# A nanobody at the helix and loop of an iron-sulfur protein

An acidic helix lies beside a loop of nonpolar side chains and exposed peptide groups on the target, a 2Fe-2S iron-sulfur cluster-binding protein from Sphingobacterium. A binder must cover the greasy surface without leaving charges or hydrogen-bonding groups buried and unpaired. All structures and outcomes here come from computation, not measurement.

Target sequence: MELINYKKVNIEVIDRDGSQKKNTIEINTEDNLMEVLKKSNYDMRATCGGMGLCADCHCEILSGFNNFPALTDQECETLDTLPMIFPKSRLACQIRTGIYLSNIKIRLINLL

Starting nanobody: EVQLVESGGGLVQAGGSLRLSCVASGITLKNRILAWYRQPPGNERDWVATILRRKISYADSVKGRFTVSRDNAKNTLYLQMNSLEPEDTATYYCWDYGDDIWGQGTLVTVSS

Here is the predicted structure of the unmutated complex.
Amino acid sequence: MELINYKKVNIEVIDRDGSQKKNTIEINTEDNLMEVLKKSNYDMRATCGGMGLCADCHCEILSGFNNFPALTDQECETLDTLPMIFPKSRLACQIRTGIYLSNIKIRLINLL
Amino acid sequence: EVQLVESGGGLVQAGGSLRLSCVASGITLKNRILAWYRQPPGNERDWVATILRRKISYADSVKGRFTVSRDNAKNTLYLQMNSLEPEDTATYYCWDYGDDIWGQGTLVTVSS
């Protein structure tokens, strides 16, 4: 069995209850930010399976957003369905893991 | 390369109205998250409103009095401000998520 070497980065997450923690996450080609947050025991229902069709993974990028991938048409359509959007709103399932996530701070948005 | 220019500010009596414009060059505003912020004298910038394609969100302090719209053909974002109060006195900025670009600002002064 080959040991998998992977890079890990730290992200800071403000959960929906206001609690804030630093999380160590694994960078790999198969995960998006929603999946990583789910693995870190955040409540990510992921009803669309990460296809950007539902709003369960709505978050706000509080710092480090300059390096994020551009919004796609599908992400824009889904964001348009949300009760409220913020200037730096993103869907975590549309954000693949990468080094650019190092030291970002995000806030998870209430689903209401 | 990318430039945002606000205009339409001025002196207005309480209860009055103004319409601010933000003209963009070097980018197309379609499919971008855009926002209005304001900076009262001696204070930090406060979020006012956010717009994507159709979804518009407002800060509680301006909800019902301010209206955001976008004219994609003119590449222009608007802020219609009604029922102005002295507390609305500020320099108003438009902001583009995609390039993290601010305009120069336009001063609105509301006298009692």

Numbering is sequential along each chain and follows no antibody scheme. Mutations always belong to the binder. Each variant is built on the current lead, initially the starting nanobody, and compared with it.

## CDR1 and CDR2 across the helix and loop

The first variant combines I33F, L52Y and Y58N. Binder I33 rests on target L71 and P87, binder L52 on target C76, L79, D80 and I85, and binder Y58 grazes target M84. The prediction is strongly unfavorable, and no reliable pose emerges. Aromatic rings may be too bulky where the aliphatic side chains fit, though no single mutation can be blamed.

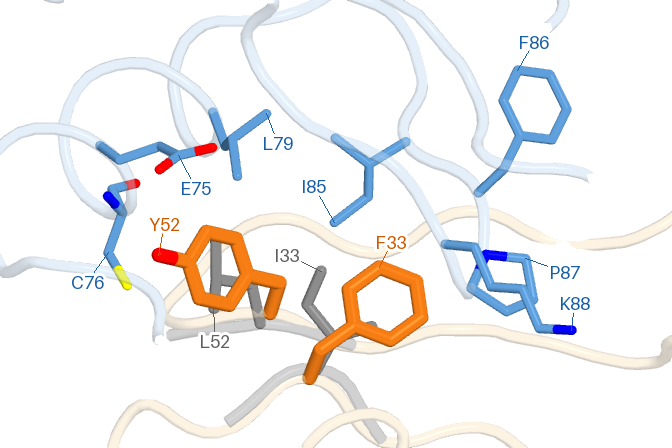
L52Y and I33F, laid onto the lead's pose near target L79, I85 and P87, with old side chains gray, new ones orange and target residues blue. In every panel, a dashed line is a polar contact in that particular model; only those that persist from model to model count as bonds in the text.

I51V shortens a CDR2 residue that has no steady contact with the target. Introduced into the binder, it gives a predicted affinity that is conserved. Valine also stays clear of the target, and the loss of a salt bridge from binder R54 to target E77 has no apparent cost. The lead is retained.

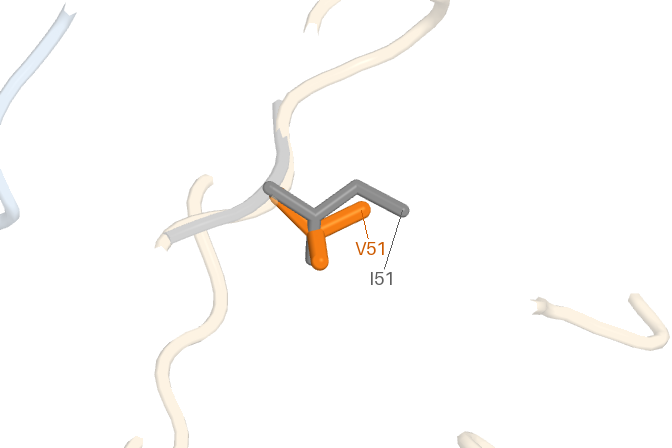
I51V, with no target residue close enough to be drawn.

I33V, S57G and Y97V trim side chains in every CDR. Besides the I33 contacts, binder S57 touches target M84 and hydrogen-bonds to the I85 backbone, while binder Y97 lies against target F65, P87 and K88. Predicted affinity decreases. V33 keeps only L71, G57 merely brushes I85, and V97 loses steady contact. Binder A35 and W47 and the R53 salt bridge to target D73 also lose ground, suggesting a general loosening.

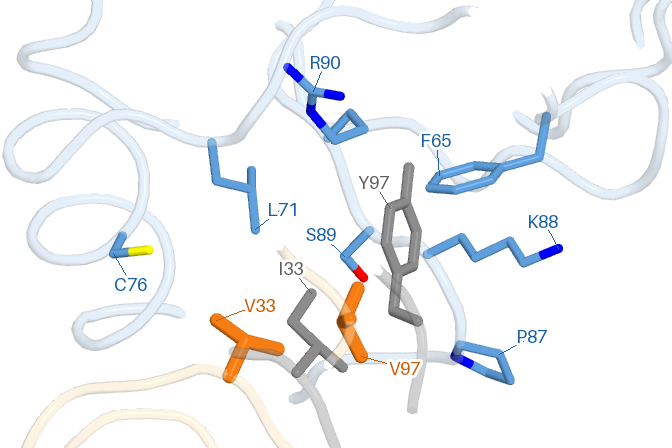
Y97V and I33V near target F65, L71, P87 and K88.

A35L, R53S and R54Y come next. Binder A35 meets target P87; binder R53 forms salt bridges with target D73 and E77, and binder R54 with E77 and D80. The computed verdict is strongly destabilizing for binding, with no dependable pose. Removing positive charge opposite an acidic helix is a plausible cause, as is crowding P87 with leucine.

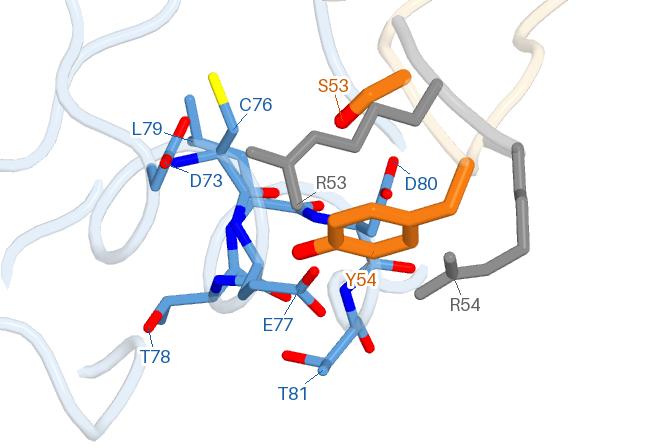
R53S and R54Y, laid onto the lead's pose beside target D73, E77 and D80.

## The center and rim of the interface

T50I replaces a threonine lying against target I85 and F86. It makes the modelled interaction neither stronger nor weaker. Isoleucine reaches P87 as well, but binder A35, S57 and W95 lose contacts with target P87, M84 and K88, respectively. Packing seems to be redistributed, and the mutation is not kept.

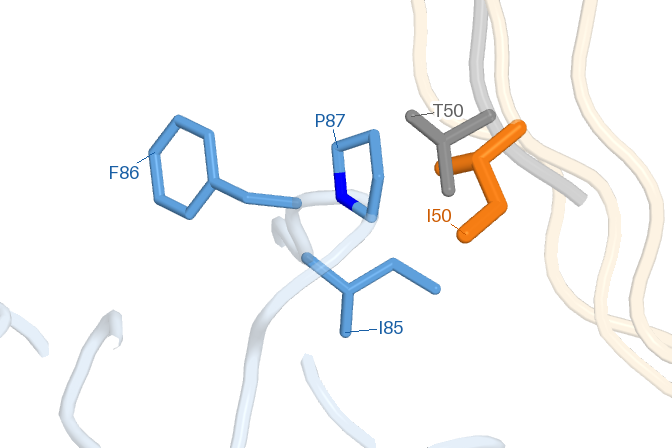
T50I beside target I85, F86 and P87.

N31D puts a charge on a CDR1 residue that only skims target D73 and C76. The predicted complex is likely no different in stability from the current lead's. Aspartate brushes C76 alone, and the salt bridge from binder R54 to target E77 lapses. This edge position may be solvated enough to tolerate an acid near the acidic helix. The lead stands.

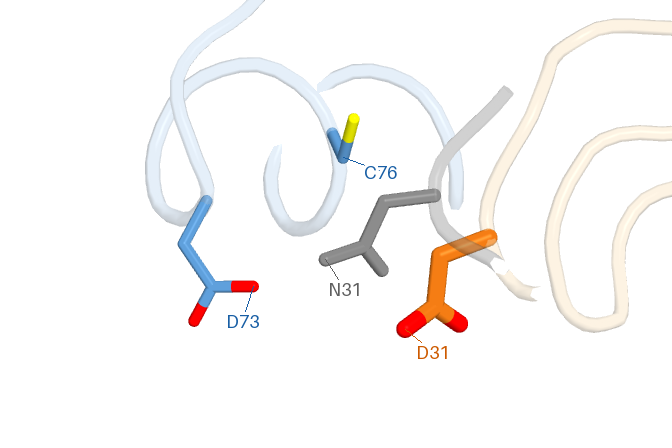
N31D near target D73 and C76.

The following variant carries I33V, L52T and D100L. Binder I33 and L52 cover the nonpolar patch that includes target L71, L79 and I85, while binder D100 just reaches target N66. The combination is predicted to be highly unfavorable, and the model cannot place the binder confidently. Shrinking both aliphatic residues may underfill the patch, although D100L could contribute.

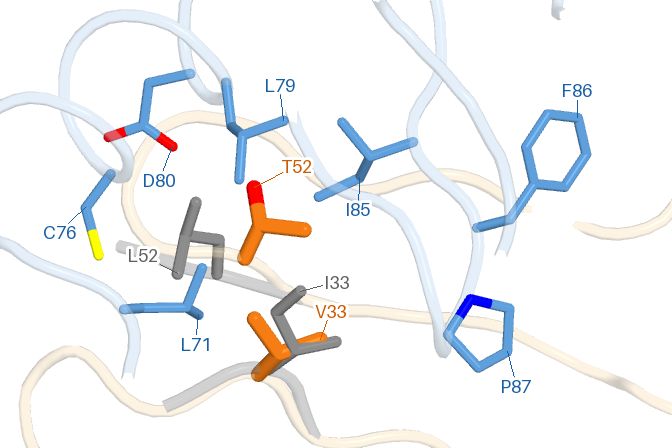
L52T and I33V, laid onto the lead's pose near target L71, L79 and I85.

D100Q alone neutralizes and lengthens the CDR3 residue that grazes target N66. Predicted affinity is conserved. Glutamine settles against target F65 and N66, but this added contact at the rim apparently brings little, and it is not adopted.

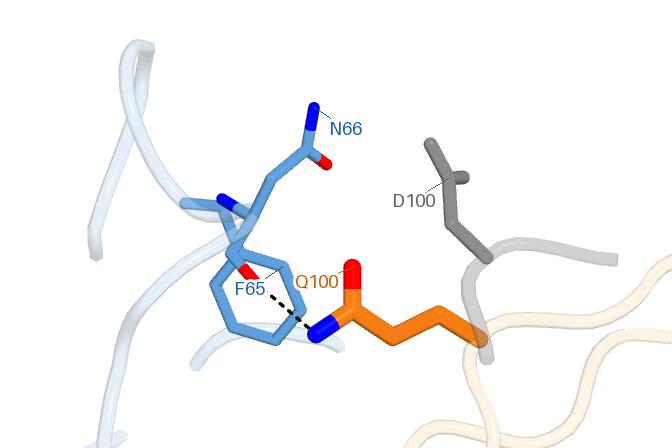
D100Q beside target F65 and N66.

I51W places a large ring at a position without steady target contact. Predicted affinity falls sharply, and no credible pose remains. Direct contacts do not explain this. Since valine is tolerated, tryptophan may overfill the binder's own interior and displace CDR2.

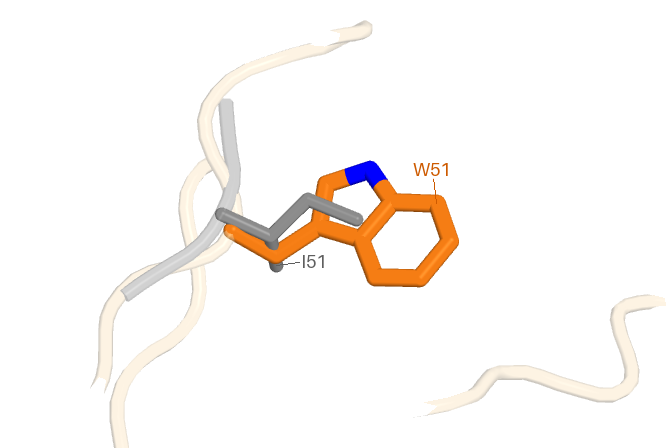
I51W, with no target residue within drawing range.

## CDR3 against the target's loops

W95A removes an indole that lies on target F65, P87 and K88. The computed verdict is stabilizing for binding, and this variant becomes the current lead. Alanine makes no steady contact. Binder N31 now packs against target C76 and binder I33 gains S89, while binder L52 loses D80 and Y97 loses F65. The binder may seat differently once this particular CDR3 is less crowded.

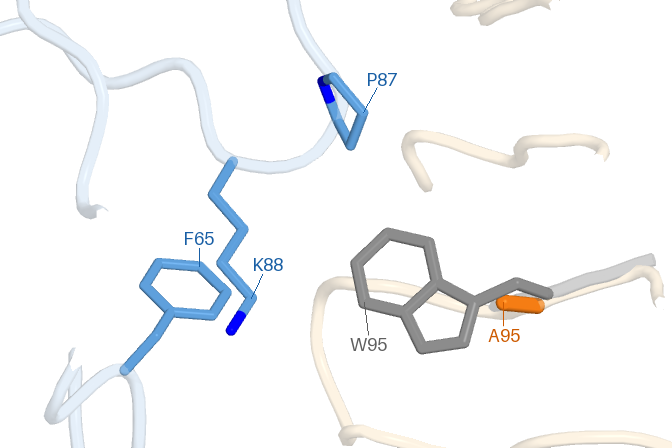
W95A near target F65, P87 and K88.

D100E lengthens an acidic side chain that, in the new lead, has no steady target contact. It leaves the predicted interaction neither stronger nor weaker. Glutamate brushes target F65, which binder Y97 also regains, but these contacts seem too marginal to matter here. The lead keeps D100.

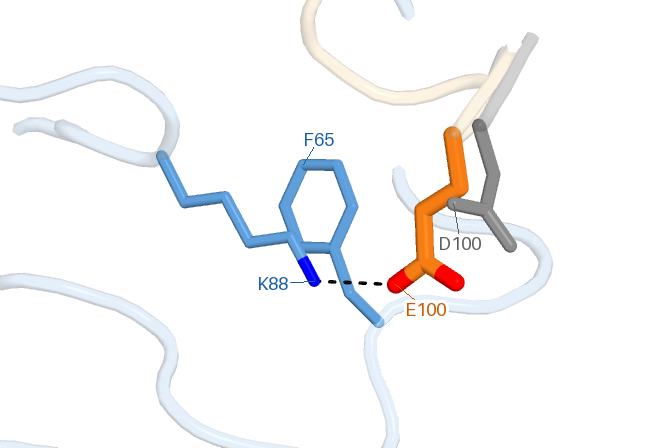
D100E near target F65 and K88.

I33N, K55L and Y97L are introduced together. Binder I33 touches target L71, P87 and S89, and binder Y97 touches P87 and K88. Binder K55 lies along target D80, P83 and I85 and hydrogen-bonds to the backbone of L82 and P83. The predicted complex is likely looser than the current lead's.

N33 finds hydrogen bonds to the target's F86 and P87 backbone but gives up L71 and S89. L55 keeps its main-chain bond to D80 and packs nearby, yet its side chain cannot donate hydrogen bonds. L97 keeps the tyrosine's partners. The losses at 33 and 55 are the likelier causes, though neither is isolated.

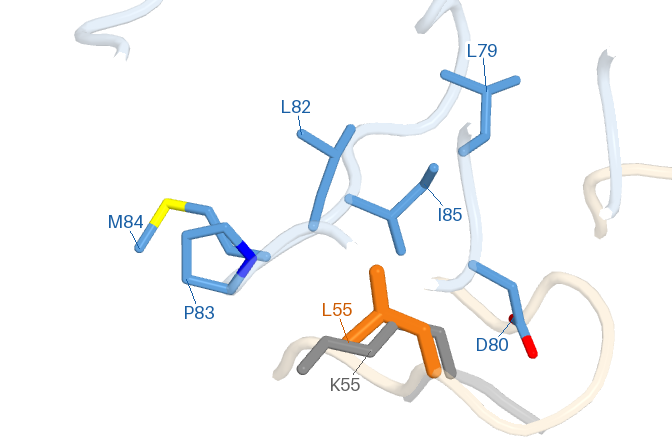
K55L among target D80, L82, P83, M84 and I85.

Y97Q exchanges the ring lying on target P87 and K88 for a flexible amide. The prediction is favorable, and the variant becomes the current lead, carrying W95A and Y97Q. Glutamine touches the same residues, so the contacts alone do not explain the gain. A slim polar side chain may suit this spot better than a ring.

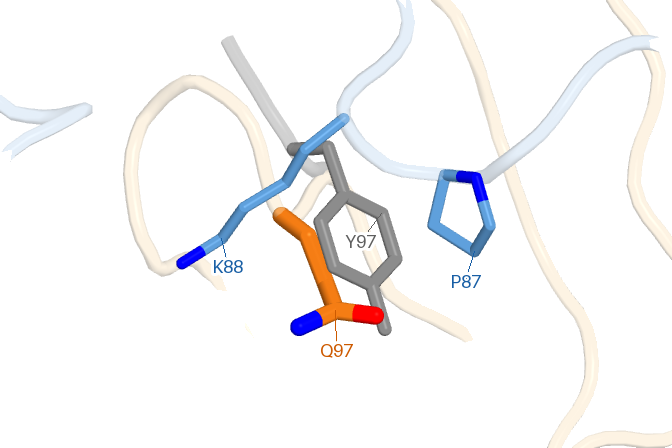
Y97Q beside target P87 and K88.

## The helix and its nonpolar flank

N31Y, I33Y and D100H all introduce rings. In the lead, binder N31 hydrogen-bonds to target D73 and touches C76, binder I33 sits among target L71, I85, P87 and S89, and D100 has no steady partner. Predicted affinity is severely compromised, with no trustworthy pose. As with I33F, crowding at 33 is plausible, but the accompanying mutations prevent a firm assignment.

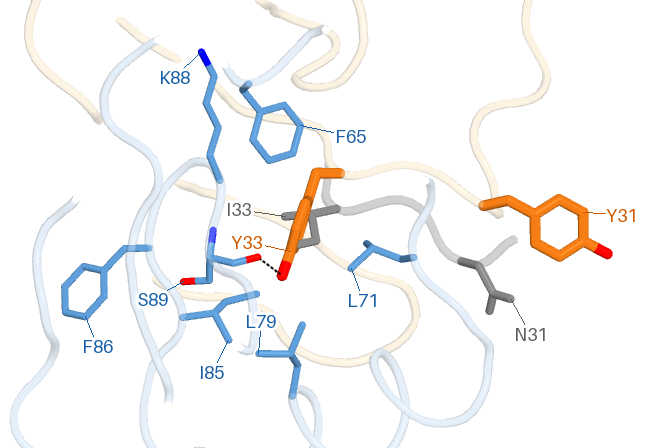
I33Y and N31Y near target L71, L79, I85 and S89.

L52I, R53H and R54D alter a continuous stretch of CDR2. Binder L52 touches target C76, L79 and I85, binder R53 pairs with target D73, and both arginines make main-chain hydrogen bonds to target D80. Predicted affinity drops steeply, and the pose becomes uncertain. Trading the arginines for a mostly neutral histidine and an acid probably creates repulsion from the helix. The altered branching at 52 may also matter.

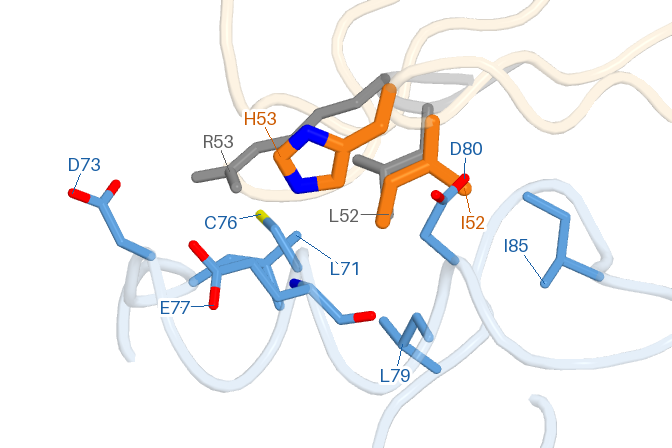
L52I and R53H near target D73, C76, L79 and D80.

## CDR2 along the loop backbone

S57I replaces the serine that touches target M84 and hydrogen-bonds to the I85 backbone. The computed verdict is neutral for binding. Isoleucine lacks that bond and only skims target P83, M84 and I85, while binder T50 loses target F86. The bond appears dispensable, or perhaps light nonpolar contact offsets its loss. Serine stays.

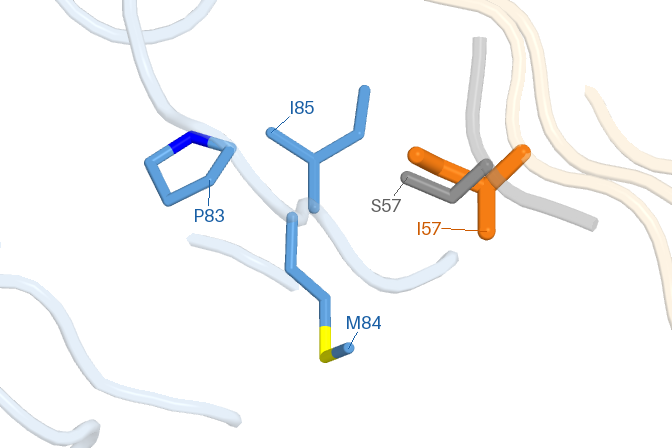
S57I beside target P83, M84 and I85.

S57N, A95W and D100E change that same serine together with two CDR3 residues lacking steady target contact. They make the predicted interaction stronger, and the variant becomes the current lead. N57 preserves the serine's contacts, and the restored W95 covers target P87 and K88. E100 lies against target G64 and F65 and hydrogen-bonds to the F65 backbone. Binder Q97 trades its packing on P87 and K88 for contact with F65 and hydrogen bonds to the P87 and S89 backbone.

Removing tryptophan helps beside Y97, and D100E alone is neutral in an earlier lead, so context seems important. Glutamine at 97 may leave room for the indole where tyrosine competes with it, but no one mutation can take the credit.

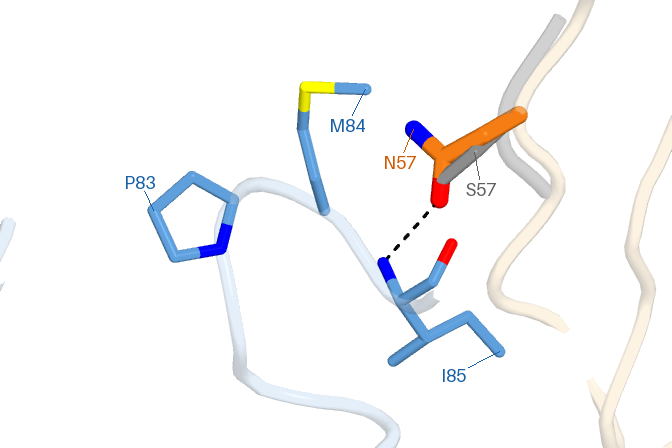
S57N beside target P83, M84 and I85.

I51L, K55R and N57E follow. Binder I51 now grazes target I85, binder K55 hydrogen-bonds to target D80 and the L82 backbone, and binder N57 engages target M84 and I85. The predicted complex is likely much looser than the current lead's.

L51 has no steady contact, while R55 and E57 keep their predecessors' interactions and even add some. Elsewhere, binder Y37, T50 and E100 lose target P87, F86 and G64, respectively. The local contacts do not explain so large a drop; a shifted CDR2 or the cost of burying E57 might.

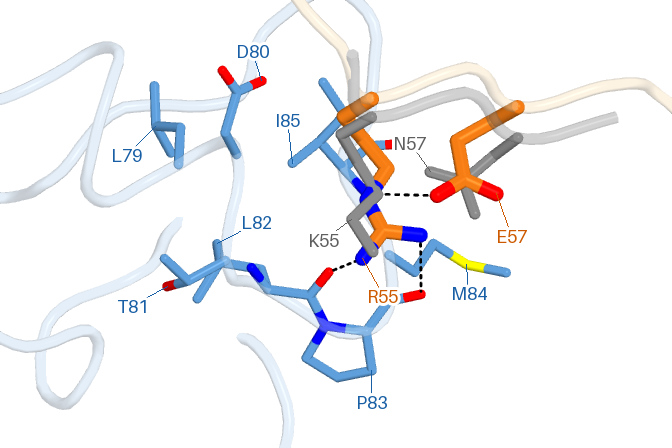
K55R and N57E along target D80, L82, P83, M84 and I85.

I33V, K55Q and N57Y alter the isoleucine on target L71, P87 and S89 and both CDR2 residues that bond to the L82 and I85 backbone. The prediction is strongly unfavorable, and no reliable pose is found. Reduced packing at 33, lost charge at 55 and added bulk at 57 could each contribute.

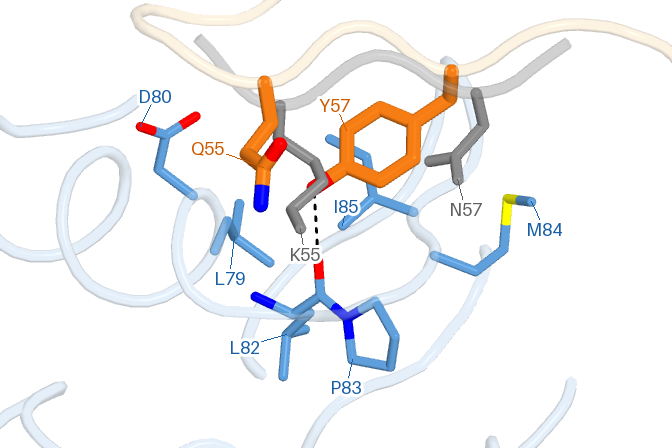
N57Y and K55Q near target D80, L82, M84 and I85.

## The interface as a whole

The best design overall carries S57N, Y97Q and D100E, with W95 restored. Its modelled interface is confident, and it is predicted to bind far better than the starting nanobody.

Final sequence: EVQLVESGGGLVQAGGSLRLSCVASGITLKNRILAWYRQPPGNERDWVATILRRKINYADSVKGRFTVSRDNAKNTLYLQMNSLEPEDTATYYCWDQGDEIWGQGTLVTVSS

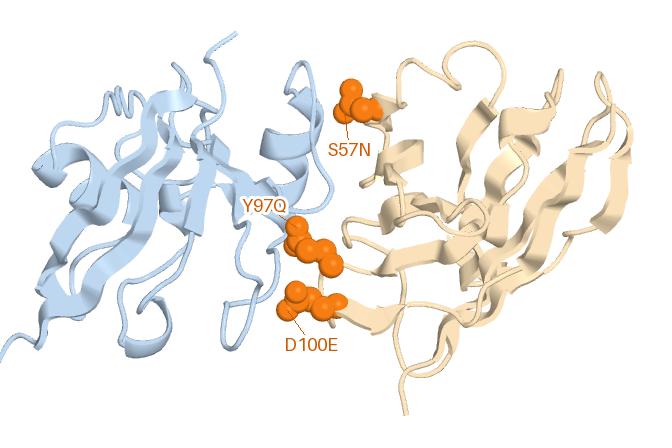
The final complex, with the target pale blue, the binder pale orange and the side chains that differ from the start as orange spheres.

The predictions favor a close nonpolar fit around target P87, supplied by binder I33, A35, Y37, W47, T50 and W95, with binder L52 against target C76 and L79. Every variant that changes I33 or L52 fares worse, although always alongside other mutations. Facing the acidic helix, the predictions favor keeping binder R53, R54 and K55, whose main chain bonds to target D80.

Along the target's loops, they favor polar side chains that reach exposed backbone: binder K55 to L82, N57 to I85, Q97 to P87 and S89, and E100 to F65. Binder positions 95 and 97 are best chosen together, with tryptophan beside glutamine preferred to tryptophan beside tyrosine.

The predictions argue against a bulky residue at 51 and, less directly, against rings at 33 or 52 and loss of positive charge from CDR2. Extra contact alone, as with T50I or D100Q, brings no predicted gain.